# Designing a minibinder against a DUF2750 protein

The target is a DUF2750 domain-containing protein from Ferrimonas sediminum.

Target sequence: MLKTAYKFVRFGYGDGLLLYSAGNSPLEMYTMSLTQEQIDNFYRQTSKERFAQFLEQVAEHKTLWTLANEQGCVLVDTGEEQCLLLWPHQDLAESWATEEYAGCQPMGIPLDDFLDKWVPGLANDGYDVALVPTRAGEGEVMSAKELAVELQGE

Starting binder: SLSPEEREAERERQQKIRRVEFYSPAENLIMLIESLLIKIAQGRATEKDLEVLEKFIDALIEVLSQ

Modelled complex:
């Protein structure tokens, strides 16, 4: 039933909600959840190691994850700039959403949408990105355009 | 300006949720719903996840009826 429901969800029908699965790929349906030990091990790495894994996993799965609710996305102020937070896996993003952010949910962003919509939008609005930050605030920070270059690397 | 330690503390106090204008309100809700549906498909959705899903669906219906 659930697999069939995902397959037949479409946007815009009647007063019944149509749920569109933008990532209809079998890979997205079969992405494995992470154990708590795997999450803890990931965050024990340095910010540079986490960023390298971010690039690798996004290249493979074609999806970035941020935190959001119905009103918008979480932005973290690093002083004079605000950063959108990005993760390579739903469970890593969800693990960050504790305490005051417990009401936020992971939101998947297809890589093509990120490059086509989010990069120009973030650049226009003057927002940076923070890659796989810890709750202590440690993570690689760069412009959305710099991240796009890394994601499209040779 | 702020030292690294002061910047970290400030970050925790100033974290905010802002509307992302790169998606319409309906598109934003759809993306959130799709993300929860992944948990359902994997058999790991909690009762709270289902309550949140219902709230997102209700919000989407309201947006679409405008």
């Amino acid at each position: 039933m659930l697999k069939t429901a995902y397959k037949f969800v479409r946007f815009g029908y009647g007063d019944g909600l149509l749920l569109y699965s933008a990532g209809n790929s079998p890979l997205e349906m079969y992405t494995m959840s992470l154990t708590q030990e795997q999450i803890d091990n990931f965050y024990r790495q340095t910010s540079k190691e986490r960023f390298a894994q971010f690039l690798e996993q996004v290249a493979e799965h074609k999806t970035l994850w941020t935190l959001a609710n119905e009103q918008g996305c979480v932005l973290v102020d690093t002083g004079e700039e605000q950063c959108l937070l990005l993760w390579p896996h739903q469970d890593l993003a969800e693990s960050w959403a504790t305490e005051e952010y417990a009401g936020c949910q992971p939101m998947g962003i297809p890589l093509d949408d990120f490059l086509d919509k989010w990069v120009p939008g973030l650049a226009n609005d003057g927002y940076d990105v923070a890659l796989v930050p810890t709750r202590a605030g440690e993570g690689e920070v760069m412009s959305a355009k710099e991240l796009a270059v890394e994601l499209q690397g040779e | 300006s702020l030292s690294p330690e002061e910047r970290e503390a400030e970050r925790e106090r100033q974290q905010k949720i802002r509307r992302v204008e790169f998606y319409s309100p309906a598109e934003n809700l759809i993306m959130l719903i799709e993300s929860l549906l992944i948990k359902i498909a994997q058999g790991r959705a909690t009762e709270k996840d289902l309550e949140v899903l219902e709230k997102f669906i209700d919000a989407l219906i309201e947006v679409l009826s405008q």

All structures and effects described here come from computation, not from experiment.

## 1. Position 22

Tyrosine in place of Phe22 appears, in the prediction, strongly beneficial to binding. This binder loop residue still lies against the target's Trp118, Gly121 and Leu122, but now hydrogen bonds to Asp125 and the Gly121 backbone. The added hydroxyl probably anchors an already well-seated ring. Tyr22 is carried forward.

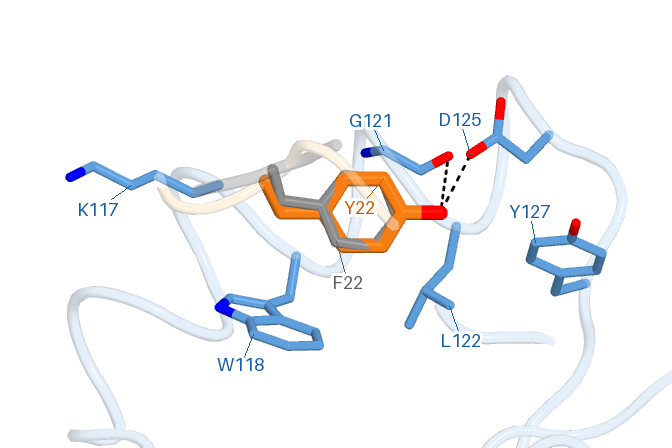
Tyrosine in place of Phe22 near Trp118, Gly121 and Asp125, with the old side chain gray, the new one orange and target residues blue. The close-ups each come from a single predicted structure, whose polar contacts are dashed; only those that persist from model to model count as bonds in the text.

## 2. Positions 22 and 32

Here lysine in place of Tyr22 and glycine in place of Leu32 are examined. Predicted binding is greatly diminished, and no reliable pose emerges. The mutant loses both the ring and a helix 2 side chain that touched the target's Ala68, Asn69, Gln105 and Met107. Either loss could be responsible.

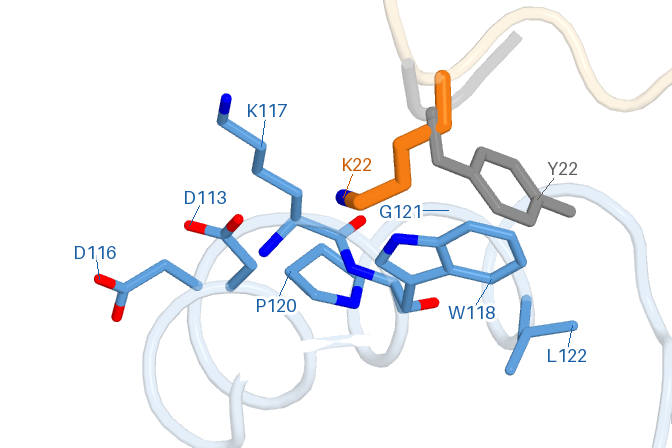
Lysine in place of Tyr22, overlaid on the earlier pose near the target's Trp118 and Gly121.

## 3. Positions 38 and 39

With leucine in place of Ile38 and arginine in place of Lys39, the target is expected to be bound worse than by the best design so far. In helix 2, leucine keeps the target's Trp65 but trades Gln90 for Thr31. Arginine retains the salt bridge to target Glu94 while packing less against it. Their effects cannot be separated.

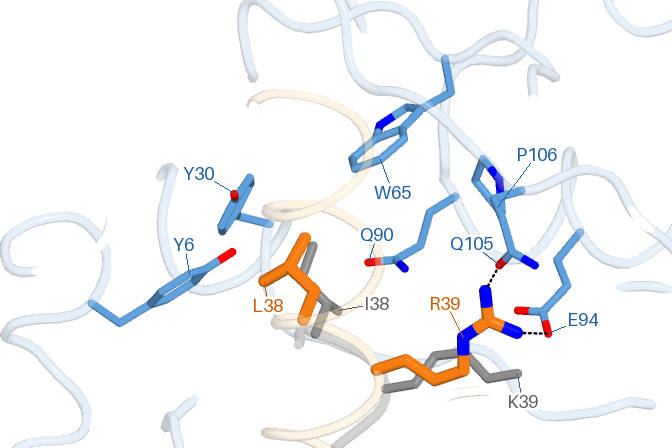
Leucine and arginine in place of Ile38 and Lys39, near the target's Trp65, Gln90 and Glu94.

## 4. Position 22

Glutamate in place of Tyr22 appears highly detrimental to predicted binding. It finds no lasting contact, and the binder shifts, losing the backbone hydrogen bond from its Lys16 to target Leu75. A carboxylate probably suits neither the nonpolar surface nor the acidic Asp125 of the target.

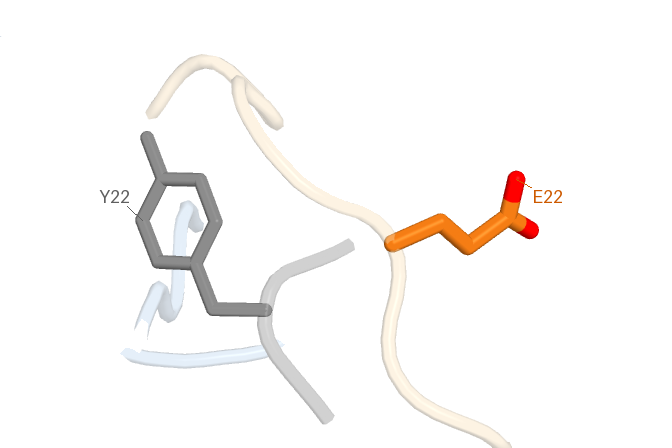
Glutamate in place of Tyr22, with the old binder overlaid on the new pose and no target residue near enough to draw.

## 5. Positions 19, 28 and 38

This mutant has lysine in place of Arg19, leucine in place of Asn28 and valine in place of Ile38. Predicted binding is enhanced. Asn28 only grazed the target's Met107, whereas leucine rests against both Met107 and Glu70. Lysine remains peripheral, and valine keeps target Gln90 but gives up Trp65. Better nonpolar packing at 28 is a plausible but untested cause. All three replacements are kept.

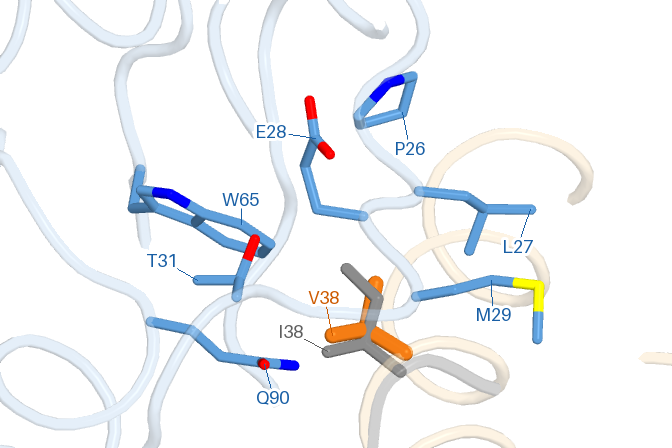
Valine in place of Ile38, near the target's Trp65 and Gln90.

## 6. Positions 15, 23 and 34

With glutamate in place of Gln15, phenylalanine in place of Tyr23 and glutamine in place of Glu34, the target should be bound far worse than by the best design so far, according to the prediction. In the binder loop, residue 23 keeps the target's Met107 and Trp118 but loses Lys117 and the hydrogen bond to Asp113. Residue 34 leaves target Leu27, residue 15 stays marginal, and the pose moves. The missing hydroxyl is one suspect among several.

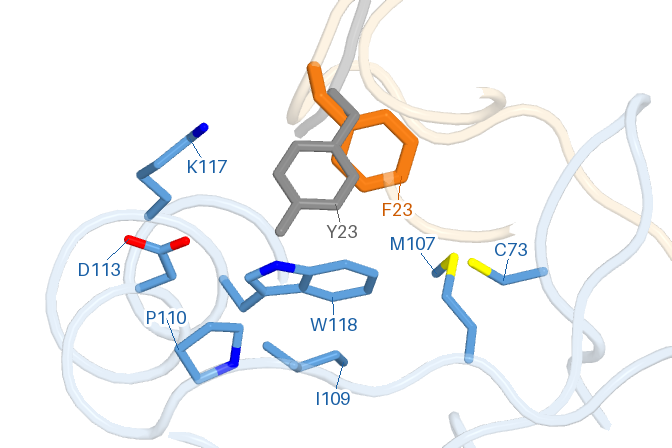
Phenylalanine in place of Tyr23, near the target's Met107, Asp113 and Trp118.

## 7. Position 22

Lysine in place of Tyr22, now alone, appears very detrimental to modelled binding. It forms a salt bridge with the target's Asp125 but abandons Trp118 and Leu122, and the binder shifts. A matching charge seems a poor substitute for the ring.

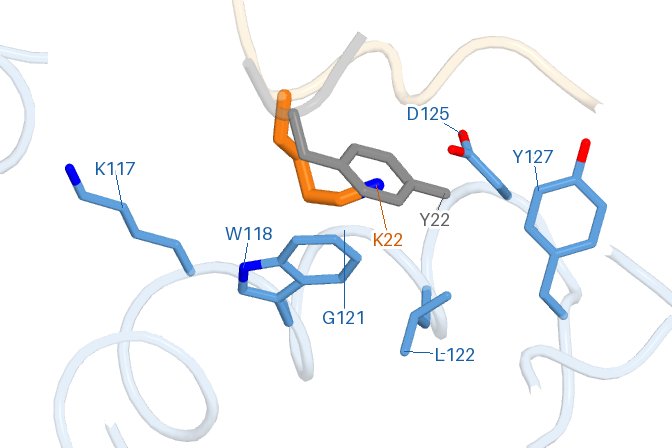
Lysine in place of Tyr22, near the target's Trp118, Leu122 and Asp125.

## 8. Positions 16, 23 and 35

Here we examine methionine in place of both Lys16 and Tyr23, with alanine in place of Ser35. Computed binding is sharply diminished. Each replacement removes polar bonding to the target: residue 16 to Glu100 and Tyr101, residue 23 to Asp113, and residue 35 to the Gly108 backbone. This mutant cannot show which matters.

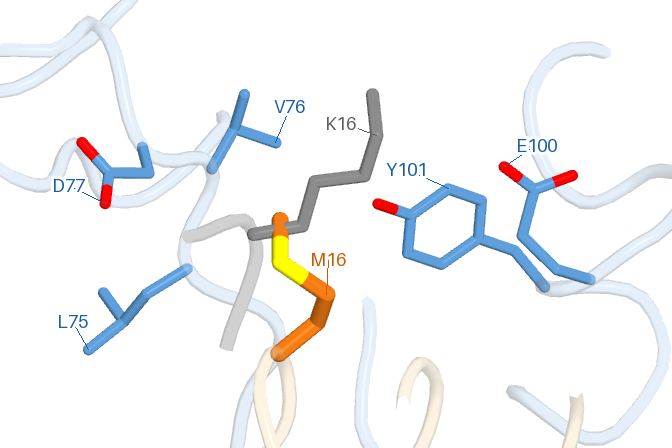
Methionine in place of Lys16, near the target's Glu100 and Tyr101.

## 9. Positions 23 and 35

With tryptophan in place of Tyr23 and aspartate in place of Ser35, the target is predicted to be bound much worse than by the best design so far. The complex cannot be placed with confidence. Tryptophan may be too bulky beside target Trp118, and aspartate may bury a charge where serine bonded to the target backbone.

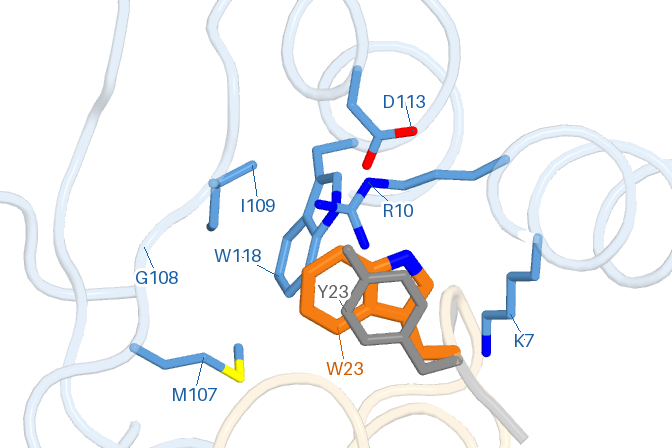
Tryptophan in place of Tyr23, near the target's Met107, Asp113 and Trp118.

## 10. Positions 19, 23 and 28

Glutamine in place of Lys19, glycine in place of Tyr23 and asparagine in place of Leu28 together appear severely detrimental to predicted binding. Again the pose is uncertain. Lys19 contributed little contact, but Tyr23 and Leu28 both covered the target's Met107, so stripping that patch is a likely explanation.

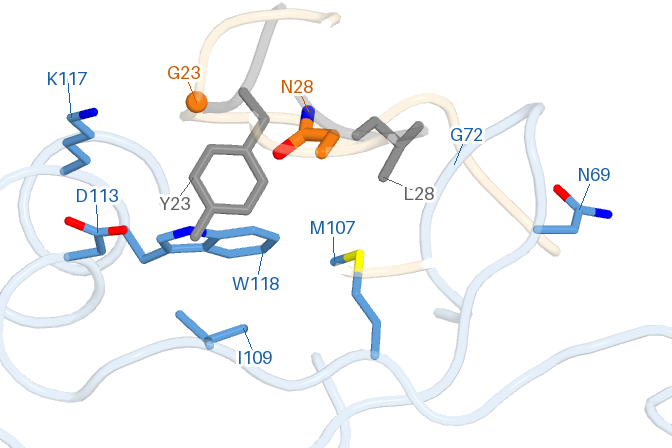
Glycine and asparagine in place of Tyr23 and Leu28, near the target's Met107 and Trp118.

## 11. Position 16

Methionine in place of Lys16 is examined alone. Predicted binding is essentially unaffected, and Lys16 stays. At the end of helix 1, methionine keeps the backbone bond to target Leu75 and lies against Val76 and Tyr101. The lost salt bridge to Glu100 seems dispensable, which points to positions 23 and 35 in mutant 8.

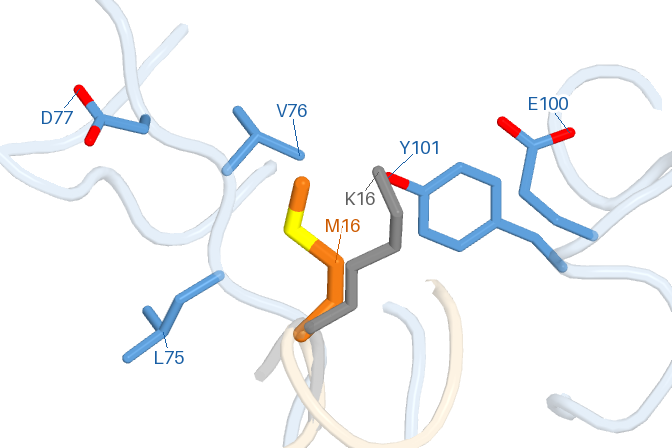
Methionine in place of Lys16, near the target's Leu75, Val76 and Tyr101.

## 12. Positions 19 and 39

With glutamine in place of Lys19 and arginine in place of Lys39, the target is expected to be bound less well than by the best design so far. Residue 19 still only skims the target, and residue 39 still pairs with target Glu94, so these contacts do not explain the decline. Elsewhere, binder Arg44 loses its hydrogen bond to target Gln90.

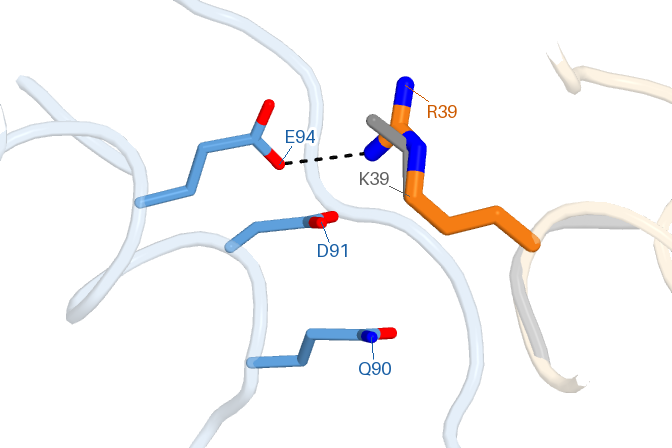
Arginine in place of Lys39, near the target's Gln90, Asp91 and Glu94.

## 13. Positions 22, 48 and 52

Isoleucine in place of both Tyr22 and Val52, with glutamate in place of Lys48, appears strongly detrimental in the model. Ile22 touches the target's Lys117, Trp118 and Gly121 but cannot make tyrosine's hydrogen bonds, and the pose shifts. In helix 3, residue 52 keeps target Gln105 and residue 48 loses only a faint contact. Position 22 is the likeliest cause, though not isolated.

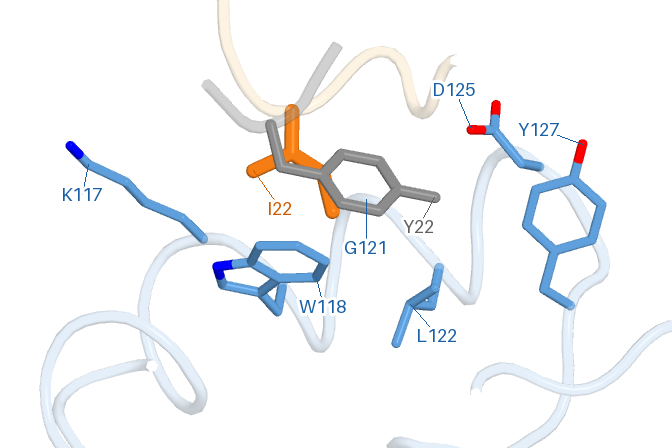
Isoleucine in place of Tyr22, near the target's Lys117, Trp118 and Gly121.

## 14. Positions 21 and 41

Here serine in place of Glu21 and lysine in place of Ala41 are examined. Predicted binding is enhanced. Serine only brushes the target's Gly72 and Trp118, and lysine gives up alanine's contact with target Met29, so direct contacts explain little. The loop does rearrange: binder Arg18 takes over the backbone bond to target Leu75 from Lys16, and binder Lys19 settles against target Asn69. Both replacements are carried forward.

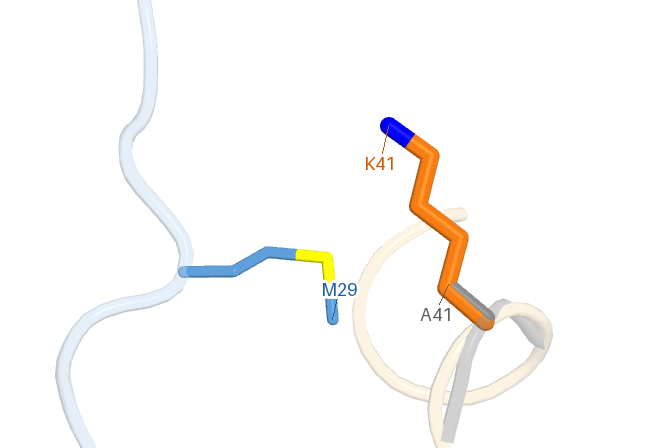
Lysine in place of Ala41, near the target's Met29.

## 15. Position 19

With glutamine in place of Lys19, the target is predicted to be bound about as well as by the best design so far. Glutamine keeps the contacts with target Gln71, Gly72 and Cys73, and adds hydrogen bonds to Asn69 and the Gly72 backbone. These may merely replace bonds to water. Lys19 stays, and the tie casts suspicion on Arg39 in mutant 12, although the background differs.

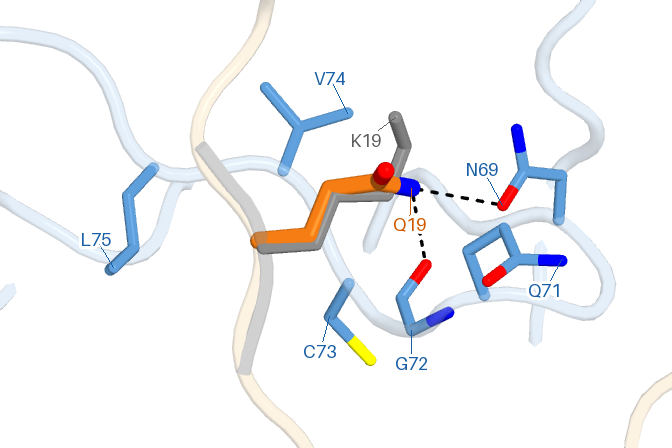
Glutamine in place of Lys19, near the target's Asn69, Gln71 and Gly72.

## 16. Positions 20, 23 and 35

Isoleucine in place of Val20, glycine in place of Tyr23 and alanine in place of Ser35 appear highly detrimental to computed binding. Isoleucine preserves valine's contacts with the target's Cys73, Leu75 and Tyr127. Glycine holds onto nothing, and alanine loses the bond to target Gly108, so these two probably account for the drop.

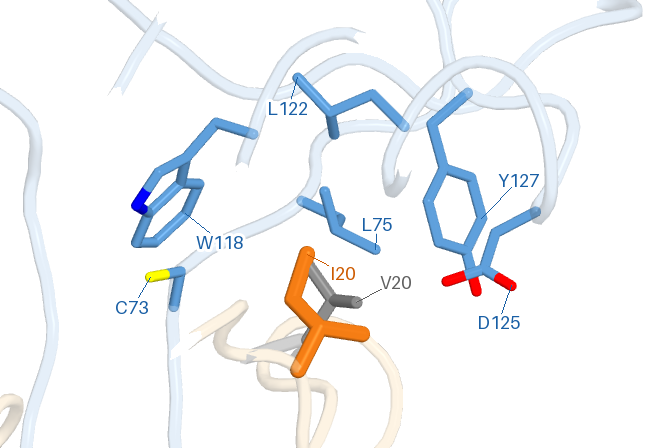
Isoleucine in place of Val20, near the target's Cys73, Leu75 and Tyr127.

## 17. Position 32

Here phenylalanine in place of Leu32 is examined. Predicted binding is greatly diminished. The ring meets the same target residues, Ala68, Asn69 and Met107, but binder Ser35, Val38 and Arg44 lose contact with target Trp65, Gln90 and Ser33, respectively. The larger side chain may prop helix 2 away from the surface.

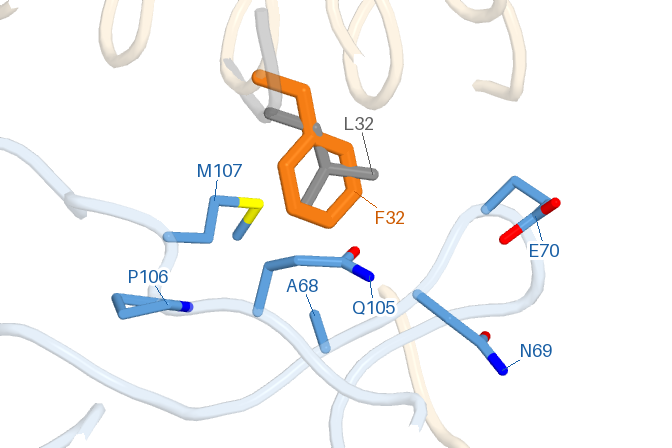
Phenylalanine in place of Leu32, near the target's Ala68, Asn69 and Met107.

## What the predictions favor

The best design overall is mutant 14, carrying Lys19, Ser21, Tyr22, Leu28, Val38 and Lys41. It is predicted to bind far better than the starting binder, with a confidently modelled interface.

Final binder: SLSPEEREAERERQQKIRKVSYYSPAELLIMLIESLLVKIKQGRATEKDLEVLEKFIDALIEVLSQ

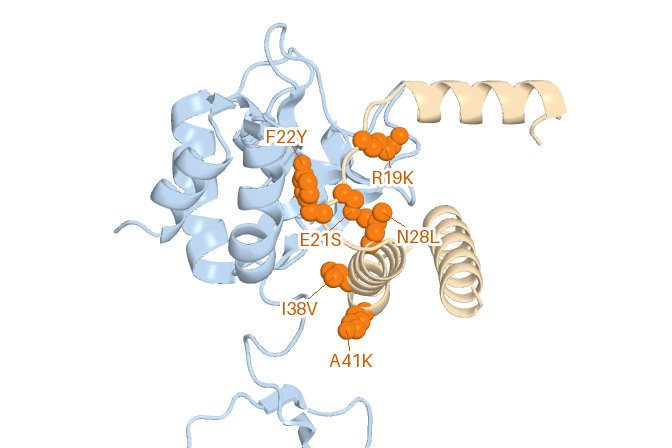
The final complex, with the target pale blue, the binder pale orange and side chains that differ from the start as orange spheres.

The predictions favor a binder loop whose backbone pairs with the target's Cys73 and Leu75, followed by two tyrosines. Tyr22 has the clearest support, combining a ring against target Trp118 and Leu122 with hydrogen bonds to Gly121 and Asp125. Tyr23 similarly covers target Met107 and Trp118 while bonding to Asp113. Every mutant lacking it fares far worse, though all carry other replacements.

Along helix 2, the favored pattern is leucine at 28 and 32 over target Met107, a small hydrogen-bonding serine at 35, and lysine at 39 facing target Glu94. Only position 32 of these is tested alone. Positions 16 and 19 are more forgiving, accepting methionine and glutamine, respectively.

The predictions argue against a charged side chain at 22, the loss of either tyrosine, a bulky ring at 32 and, more tentatively, arginine at 39.